The target was a periplasmic protein from Helicobacter, or possibly one domain of it.

Target sequence: MKKALFFLCVIGLSLAQDSDINSHLSKNSAMLKNYYLAVKKQSANAQYVRFRDFFLIDTKSYYALSPQEKKSLASSLLVMIAIYKRSKPLYSDFGGVSMDGILAEDIDDRRAKTFHYRFDGRYYTDLQNLKKSHILYAYCSLPGFNRCVLLGIGEEW

Starting minibinder sequence: SEKEDKEDKELIEEAKELIKAVAGDKELSGRLEDALKAFMKARKAYKAIKAKGKKADPDEVDHLEEAHEVHKDNTEVLARRAREFLAAQ

Predicted structure:
């Protein structure tokens, strides 16, 4: 079992070198959404999902924390996001690429808050090539989302 | 635009027919129906705010345009999945 899984991973990495973004997108969309929704549900109950040395929280639950809770948890938390990219252009600085986004769950709220996100510059092409309905799933550092790591891109919400 | 409005109407009509055609798959049919409802609602809201012209808040116009585009794309994705389902039968 584990040897076969390792072999498939090696083959997958070779094929991913030659594949386009559409192949990557189609693999994980429902799984990423379900994972995000689980993080959101657990966060609302203060039962954070663990990831390595961190606990995951969604954006709305983070902003609902008291100032004292934010202070005591700041080094232990990553925010997990599911967002649409705003139409405004990307800009890059110092090895990073930045964009504005809105929470996917807020797409129908005409007063949806815009958040600013900074990703590693390696993601520039992936972010540039997004379609309007694509959802970015990422982990971001707190408090300012200055270090986001892309998990995947969903085709639909 | 006039071209965009025609495309929207064609997609709405196709999605309605596809919902019926894939009714045997309750998950797919339900997801397409939900996407179509959201698309029609977003389309109506976008058209209404555009009709206000210069009186409309520019940030709200931009958001409703983006929401219209997102829901249109979602409907197109699910419509494509419905067509693929039918072709595989």
């Amino acid at each position: 079992m584990k040897k076969a899984l390792f072999f498939l991973c090696v083959i997958g990495l070779s094929l991913a070198q030659d594949s386009d973004i559409n192949s990557h997108l189609s693999k994980n969309s429902a799984m990423l959404k379900n994972y995000y929704l689980a993080v959101k549900k657990q966060s609302a109950n203060a039962q954070y999902v663990r990831f390595r040395d961190f606990f995951l929280i969604d954006t709305k639950s983070y902003y609902a924390l008291s100032p004292q809770e934010k202070k005591s948890l700041a080094s232990s938390l990553l925010v997990m996001i599911a967002i649409y990219k705003r139409s405004k252009p990307l800009y890059s600085d110092f090895g990073g690429v930045s964009m504005d986004g809105i929470l996917a769950e807020d797409i129908d709220d005409r007063r949806a808050k815009t958040f600013h996100y900074r990703f590693d510059g390696r993601y520039y092409t992936d972010l540039q090539n997004l379609k309007k309905s694509h959802i970015l799933y990422a982990y971001c550092s707190l408090p300012g989302f200055n270090r986001c790591v892309l998990l995947g891109i969903g085709e639909e919400w | 635009s006039e071209k965009e409005d025609k495309e929207d109407k064609e997609l709405i009509e196709e999605a309605k027919e596809l919902i019926k055609a894939v009714a045997g798959d309750k998950e797919l049919s339900g997801r397409l129906e939900d996407a179509l409802k959201a698309f029609m609602k977003a389309r109506k809201a976008y058209k209404a705010i555009k009709a206000k012209g210069k009186k409309a808040d520019p940030d709200e116009v931009d958001h409703l345009e983006e929401a219209h585009e997102v829901h249109k794309d979602n409907t197109e994705v699910l419509a494509r999945r419905a067509r693929e389902f039918l072709a595989a039968q």

Every structure and outcome described here was computed by a model, and none was measured in an experiment.

The first mutant carried Glu66Leu in helix 3 of the binder, where the glutamate had formed a salt bridge with target Arg86 and hydrogen bonds with target Ser87. The model found it about as likely to bind as the starting design, which remained the incumbent, the best design so far. The leucine lay against target Arg86, Ile102, Ile107 and Lys132, so new nonpolar contact may have offset the lost polar bonds.

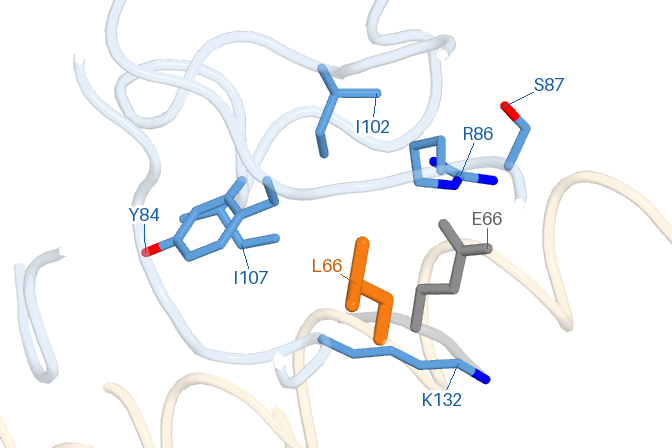
Glu66Leu near target Arg86, Ser87, Ile102 and Ile107, with the old side chain in gray, the new one in orange and target residues in blue. Dashes in these pictures mark polar contacts in a single prediction; the text goes by what most predictions agree on, which may be fewer bonds.

Val70Ile enlarged a helix 3 residue that rested on target Tyr84 and Ile107. The predicted likelihood of binding hardly moved, and the valine stayed. Isoleucine kept both contacts and also reached target Lys132, which suggested room for an extra carbon but little reward for it.

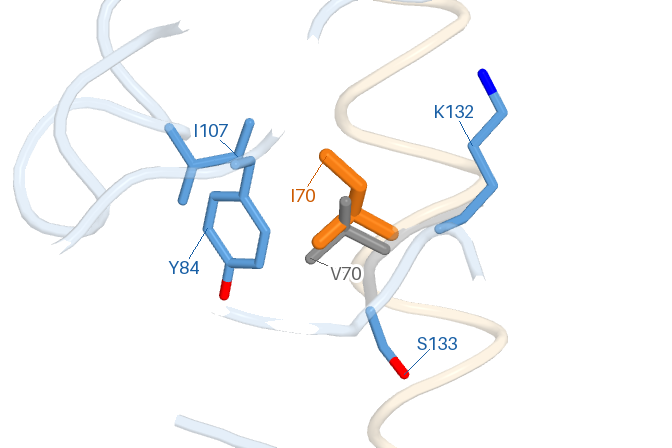
Val70Ile beside target Tyr84, Ile107 and Lys132.

Val70Gln put an amide in place of the same valine, against target Tyr84 and Ile107. By the model, this mutant was far less likely to bind, and it was discarded. It could not be placed reliably on the target. A polar group was probably costly to bury against an aromatic ring and an aliphatic side chain, a setting that suited both valine and isoleucine.

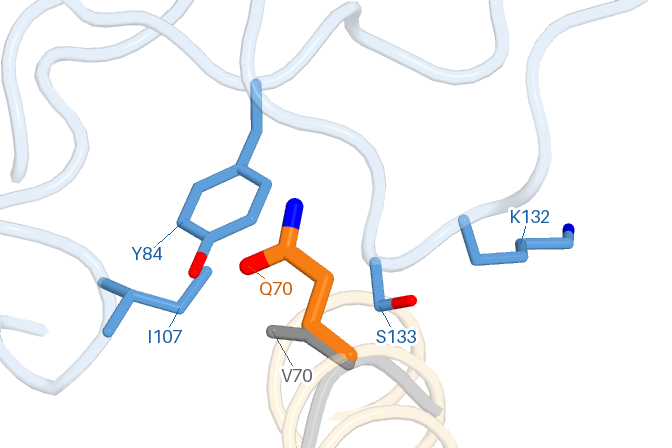
Val70Gln overlaid on the incumbent's pose, with target Tyr84 and Ile107.

Asp73Trp replaced a small acidic residue of helix 3 that touched target Ser133. Binding became less likely in the prediction, so the aspartate was retained. The tryptophan contacted target Ser133 and Glu155 and hydrogen-bonded to the latter's backbone, but binder Glu69 no longer lay against target Lys132. The bulky ring may have disturbed its neighbours more than its own contacts could repay.

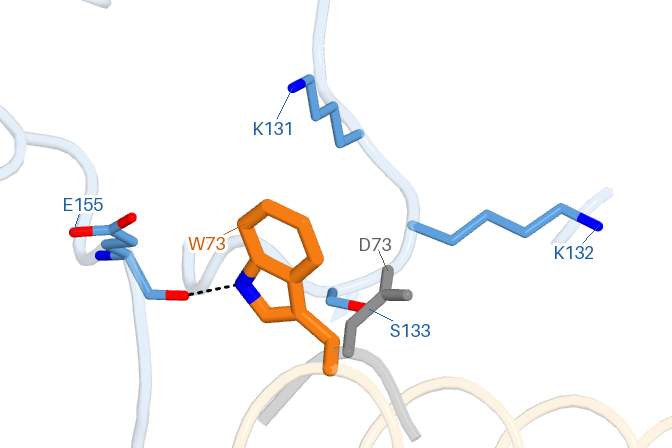
Asp73Trp with target Lys132, Ser133 and Glu155.

Glu69Arg reversed the charge of the helix 3 glutamate that lay along target Lys132 and formed a salt bridge with it. The model judged the mutant much less likely to bind, and the incumbent stood. No dependable arrangement of the complex emerged, plausibly because the arginine brought a positive charge up against the lysine.

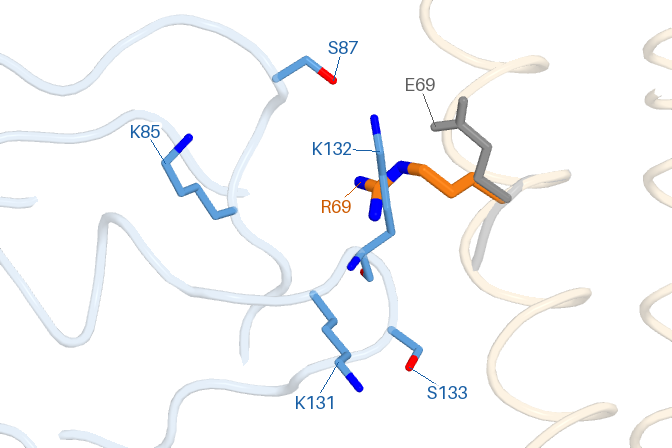
Glu69Arg overlaid on the incumbent's pose, near target Lys85, Lys131 and Lys132.

Glu69Gln exchanged the same salt-bridge partner of target Lys132 for a neutral residue of similar shape. Predicted binding was about as likely as before, and the substitution was not adopted. Glutamine still rested against the lysine without the ionic bond. The salt bridge therefore seemed dispensable, and the harm from arginine was more readily blamed on its positive charge.

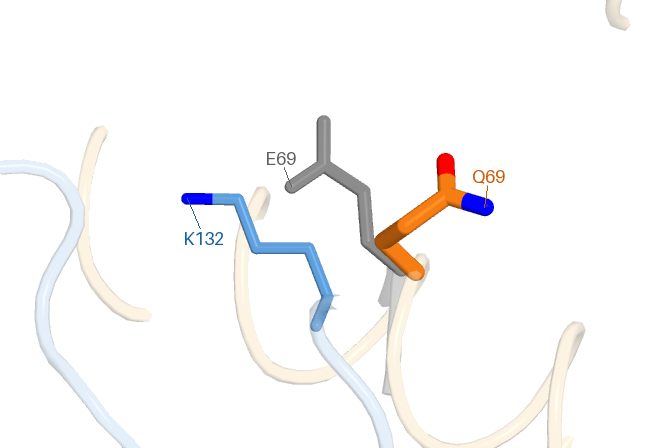
Glu69Gln beside target Lys132.

In helix 2, Arg31Tyr replaced an arginine that formed a salt bridge with target Glu156 while sitting near the like charge of target Lys33. The modelled likelihood of binding fell sharply, and the arginine was kept. The mutant had no trustworthy placement on the target. Pairing with Glu156 may have mattered more than any relief from repulsion, although a poor fit of the ring could also have contributed.

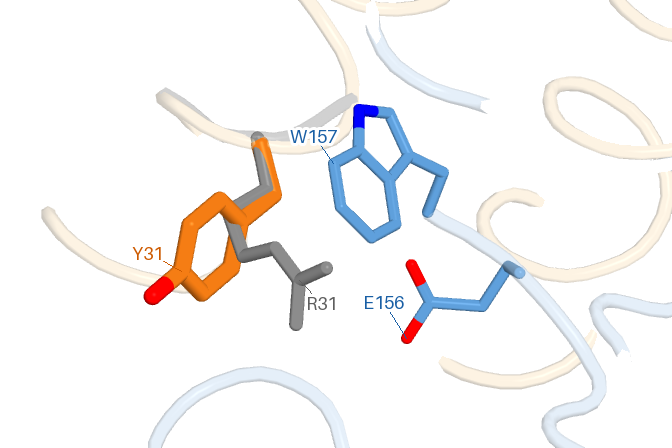
Arg31Tyr overlaid on the incumbent's pose, with target Glu156 and Trp157.

His63Leu altered a helix 3 residue set against target Ile107, Asp109 and Arg110. The histidine had hydrogen-bonded to target Arg86 and to the backbone of Ile107 and Asp109. This mutant was far less likely to bind, according to the model, and was set aside. Its position on the target was left uncertain. A leucine side chain cannot form hydrogen bonds, so it probably left the polar groups of this target loop without a partner.

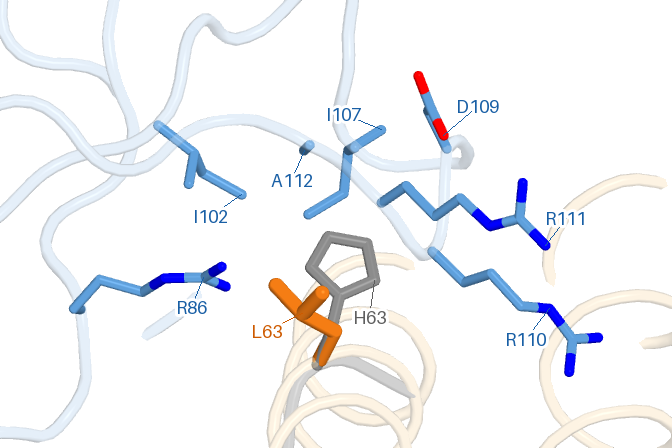
His63Leu overlaid on the incumbent's pose, among target Arg86, Ile107, Asp109 and Arg110.

Glu69Tyr placed an aromatic ring where the glutamate had paired with target Lys132. The model saw essentially no change in the likelihood of binding, and the incumbent was retained. Tyrosine lay against the lysine, and binder Arg31 gained close contact with target Glu156. Like glutamine, it suggested that an uncharged side chain could serve here.

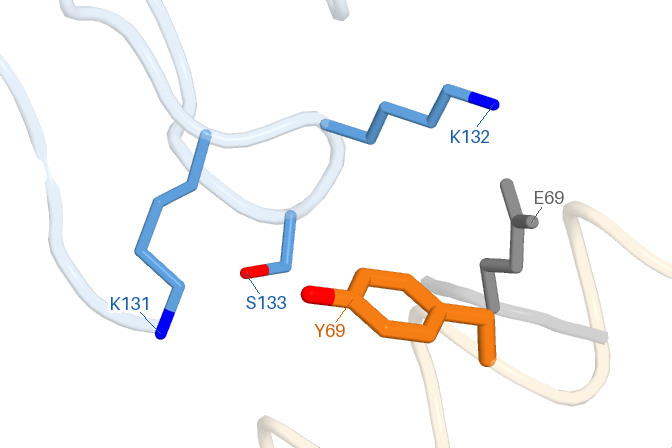
Glu69Tyr near target Lys131, Lys132 and Ser133.

His63Arg substituted a longer, positively charged residue for the histidine that bonded to target Arg86 and the backbone of target Ile107 and Asp109. The mutant was more likely to bind, by the model, and became the incumbent. Arginine hydrogen-bonded to the backbone of target Asp108 and lay against target Arg110. Elsewhere, binder Asp73 gained a hydrogen bond to target Ser133 and binder Leu78 met target Glu156, while binder Leu64 and Glu66 lost contacts with target Arg110 and Ser87, respectively. Taken with the leucine result, this suggested that the loop favored a hydrogen-bond donor, though the wider adjustments may have contributed.

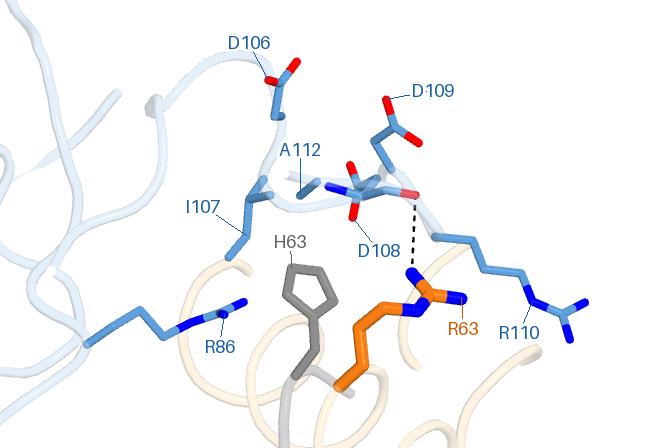
His63Arg with target Arg86, Ile107, Asp108, Asp109 and Arg110.

Glu66Leu was then made in the Arg63 background, where the glutamate still formed its salt bridge with target Arg86. This time the model rated binding less likely, and the substitution was dropped. Leucine contacted target Tyr84, Ile102, Ile107 and Lys132, and binder Asp62 took over the pairing with Arg86. However, binder Arg63 and Asn74 lost hydrogen bonds to the target backbone, and binder Leu78 parted from target Glu156. These losses may explain why a previously neutral substitution now carried a cost.

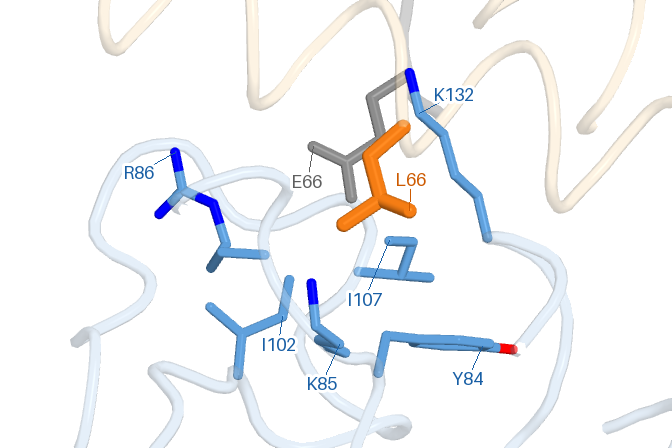
Glu66Leu among target Tyr84, Arg86, Ile102, Ile107 and Lys132.

Glu27Gln removed the charge from a helix 2 residue that only grazed target Ala30 and Asn34. Binding was predicted to be far less likely, and the glutamate stayed. Glutamine made no consistent contact with the target, the binder shifted position, and its Arg63 lost the hydrogen bond to the backbone of target Asp108. The glutamate's slight contacts did not explain so large an effect.

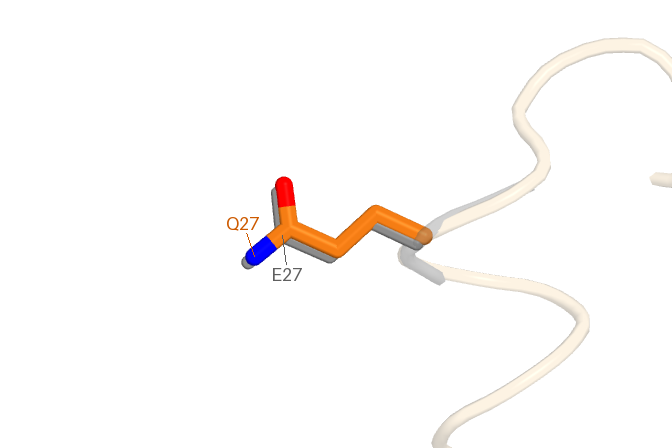
Glu27Gln with the earlier binder overlaid on the mutant's pose and no target residue near enough to be drawn.

Glu27Leu put a hydrophobic residue at the same peripheral site near target Ala30 and Asn34. It too was much less likely to bind in the model and was rejected. No reliable complex was obtained. Since both replacements removed a negative charge, a longer-range electrostatic role for binder Glu27 was possible, but the contacts did not establish one.

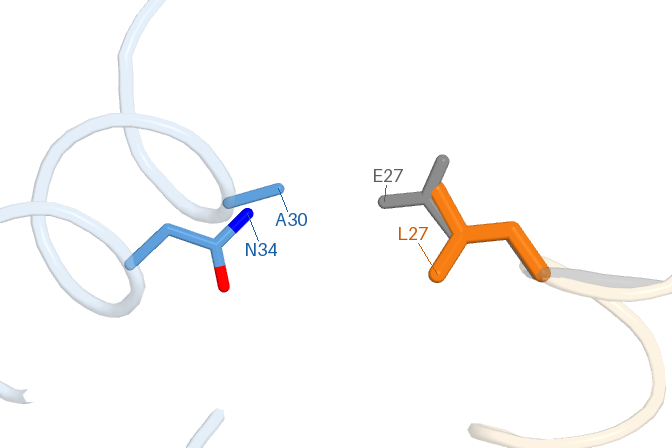
Glu27Leu overlaid on the incumbent's pose, near target Ala30 and Asn34.

Arg81Asp changed a residue late in helix 3 that formed salt bridges with target Glu155 and Glu156. The predicted chance of binding dropped steeply, leaving the incumbent in place. The model could not settle on a placement for this mutant. Aspartate presumably both removed the salt bridges and faced repulsion from the two glutamates.

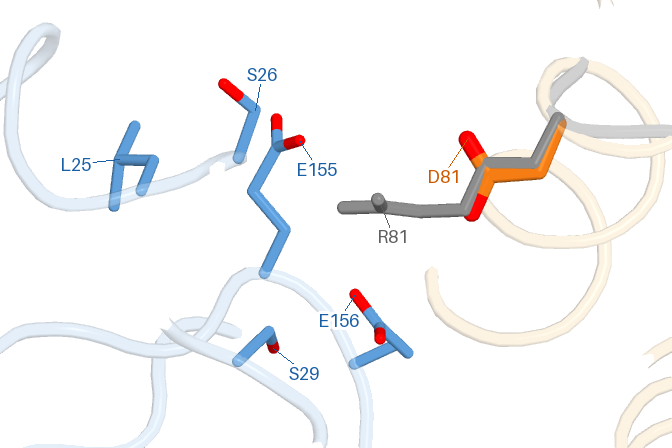
Arg81Asp overlaid on the incumbent's pose, with target Ser29, Glu155 and Glu156.

Asn74Arg replaced a helix 3 asparagine that touched target Glu156 and hydrogen-bonded to the backbone of target Trp157. The model found this mutant more likely to bind, and it became the incumbent, carrying both Arg63 and Arg74. The new arginine only brushed target Tyr84, Ser133, Glu156 and Trp157. Binder Glu60 gained a salt bridge with target Arg111, binder Arg63 moved against the like-charged target Arg86 and lost its bond to target Asp108, and binder Val77 left target Glu156. Extra positive charge near the target's acidic end may have helped, but the direct contacts gave no clear explanation.

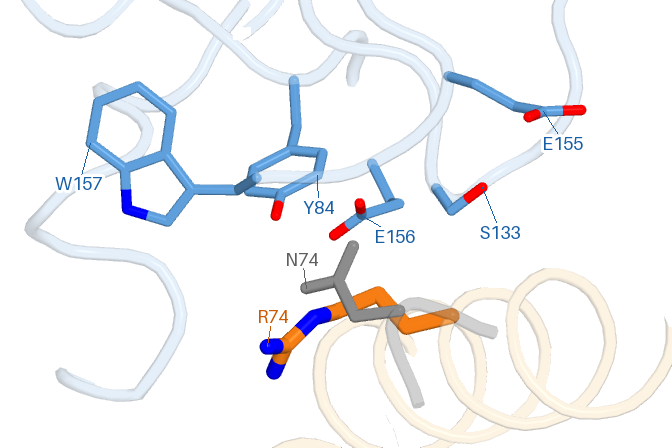
Asn74Arg near target Tyr84, Ser133, Glu156 and Trp157.

Arg81Pro introduced proline in place of the helix 3 arginine that bridged target Glu155 and Glu156. By the model, binding was far less likely, and the substitution was not kept. Proline had no lasting contact with the target, and binder Arg63 and Glu66 lost hydrogen bonds to the backbone of target Asp109 and Ser87, respectively. Proline may have distorted the helix, but loss of the salt bridges was the likely cause it shared with aspartate.

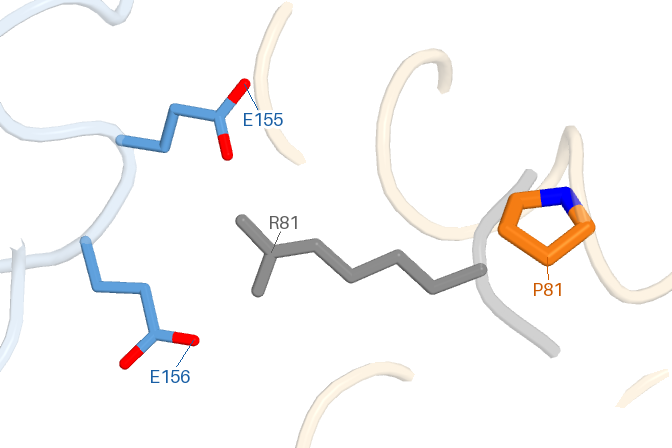
Arg81Pro beside target Glu155 and Glu156.

The best design overall combined His63Arg and Asn74Arg. It was predicted to be far more likely to bind than the starting design, and its interface was modelled with confidence.

Final sequence: SEKEDKEDKELIEEAKELIKAVAGDKELSGRLEDALKAFMKARKAYKAIKAKGKKADPDEVDRLEEAHEVHKDRTEVLARRAREFLAAQ

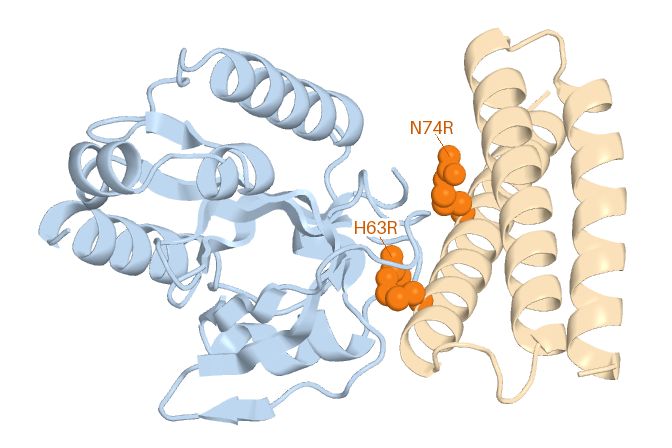
The whole final complex, with the target in pale blue, the binder in pale orange and the side chains from His63Arg and Asn74Arg as orange spheres.

Overall, the predictions favored a binder that presented helix 3 with a small hydrophobic centre between polar flanks. At the centre, binder Ala67 met target Ile107, and position 70 covered target Tyr84 and Ile107, accepting valine or isoleucine but not glutamine. On one flank, the target stretch from Asp106 to Arg110 appeared to prefer a hydrogen-bond donor at binder position 63, with arginine ahead of histidine and leucine far behind. Binder Glu60 and Glu66 paired with target Arg111 and Arg86, and glutamate was preferred to leucine at position 66 once Arg63 was present.

On the other flank, the predictions favored positive charge around target Glu155 and Glu156, supplied by salt bridges from binder Arg31, Arg80 and Arg81, with Arg74 nearby. Binder position 69 tolerated glutamate, glutamine or tyrosine against target Lys132, but not arginine. The model also disfavored tryptophan in place of binder Asp73 and every replacement tried for binder Arg31, Arg81 and Glu27, even though the last of these scarcely reached the target.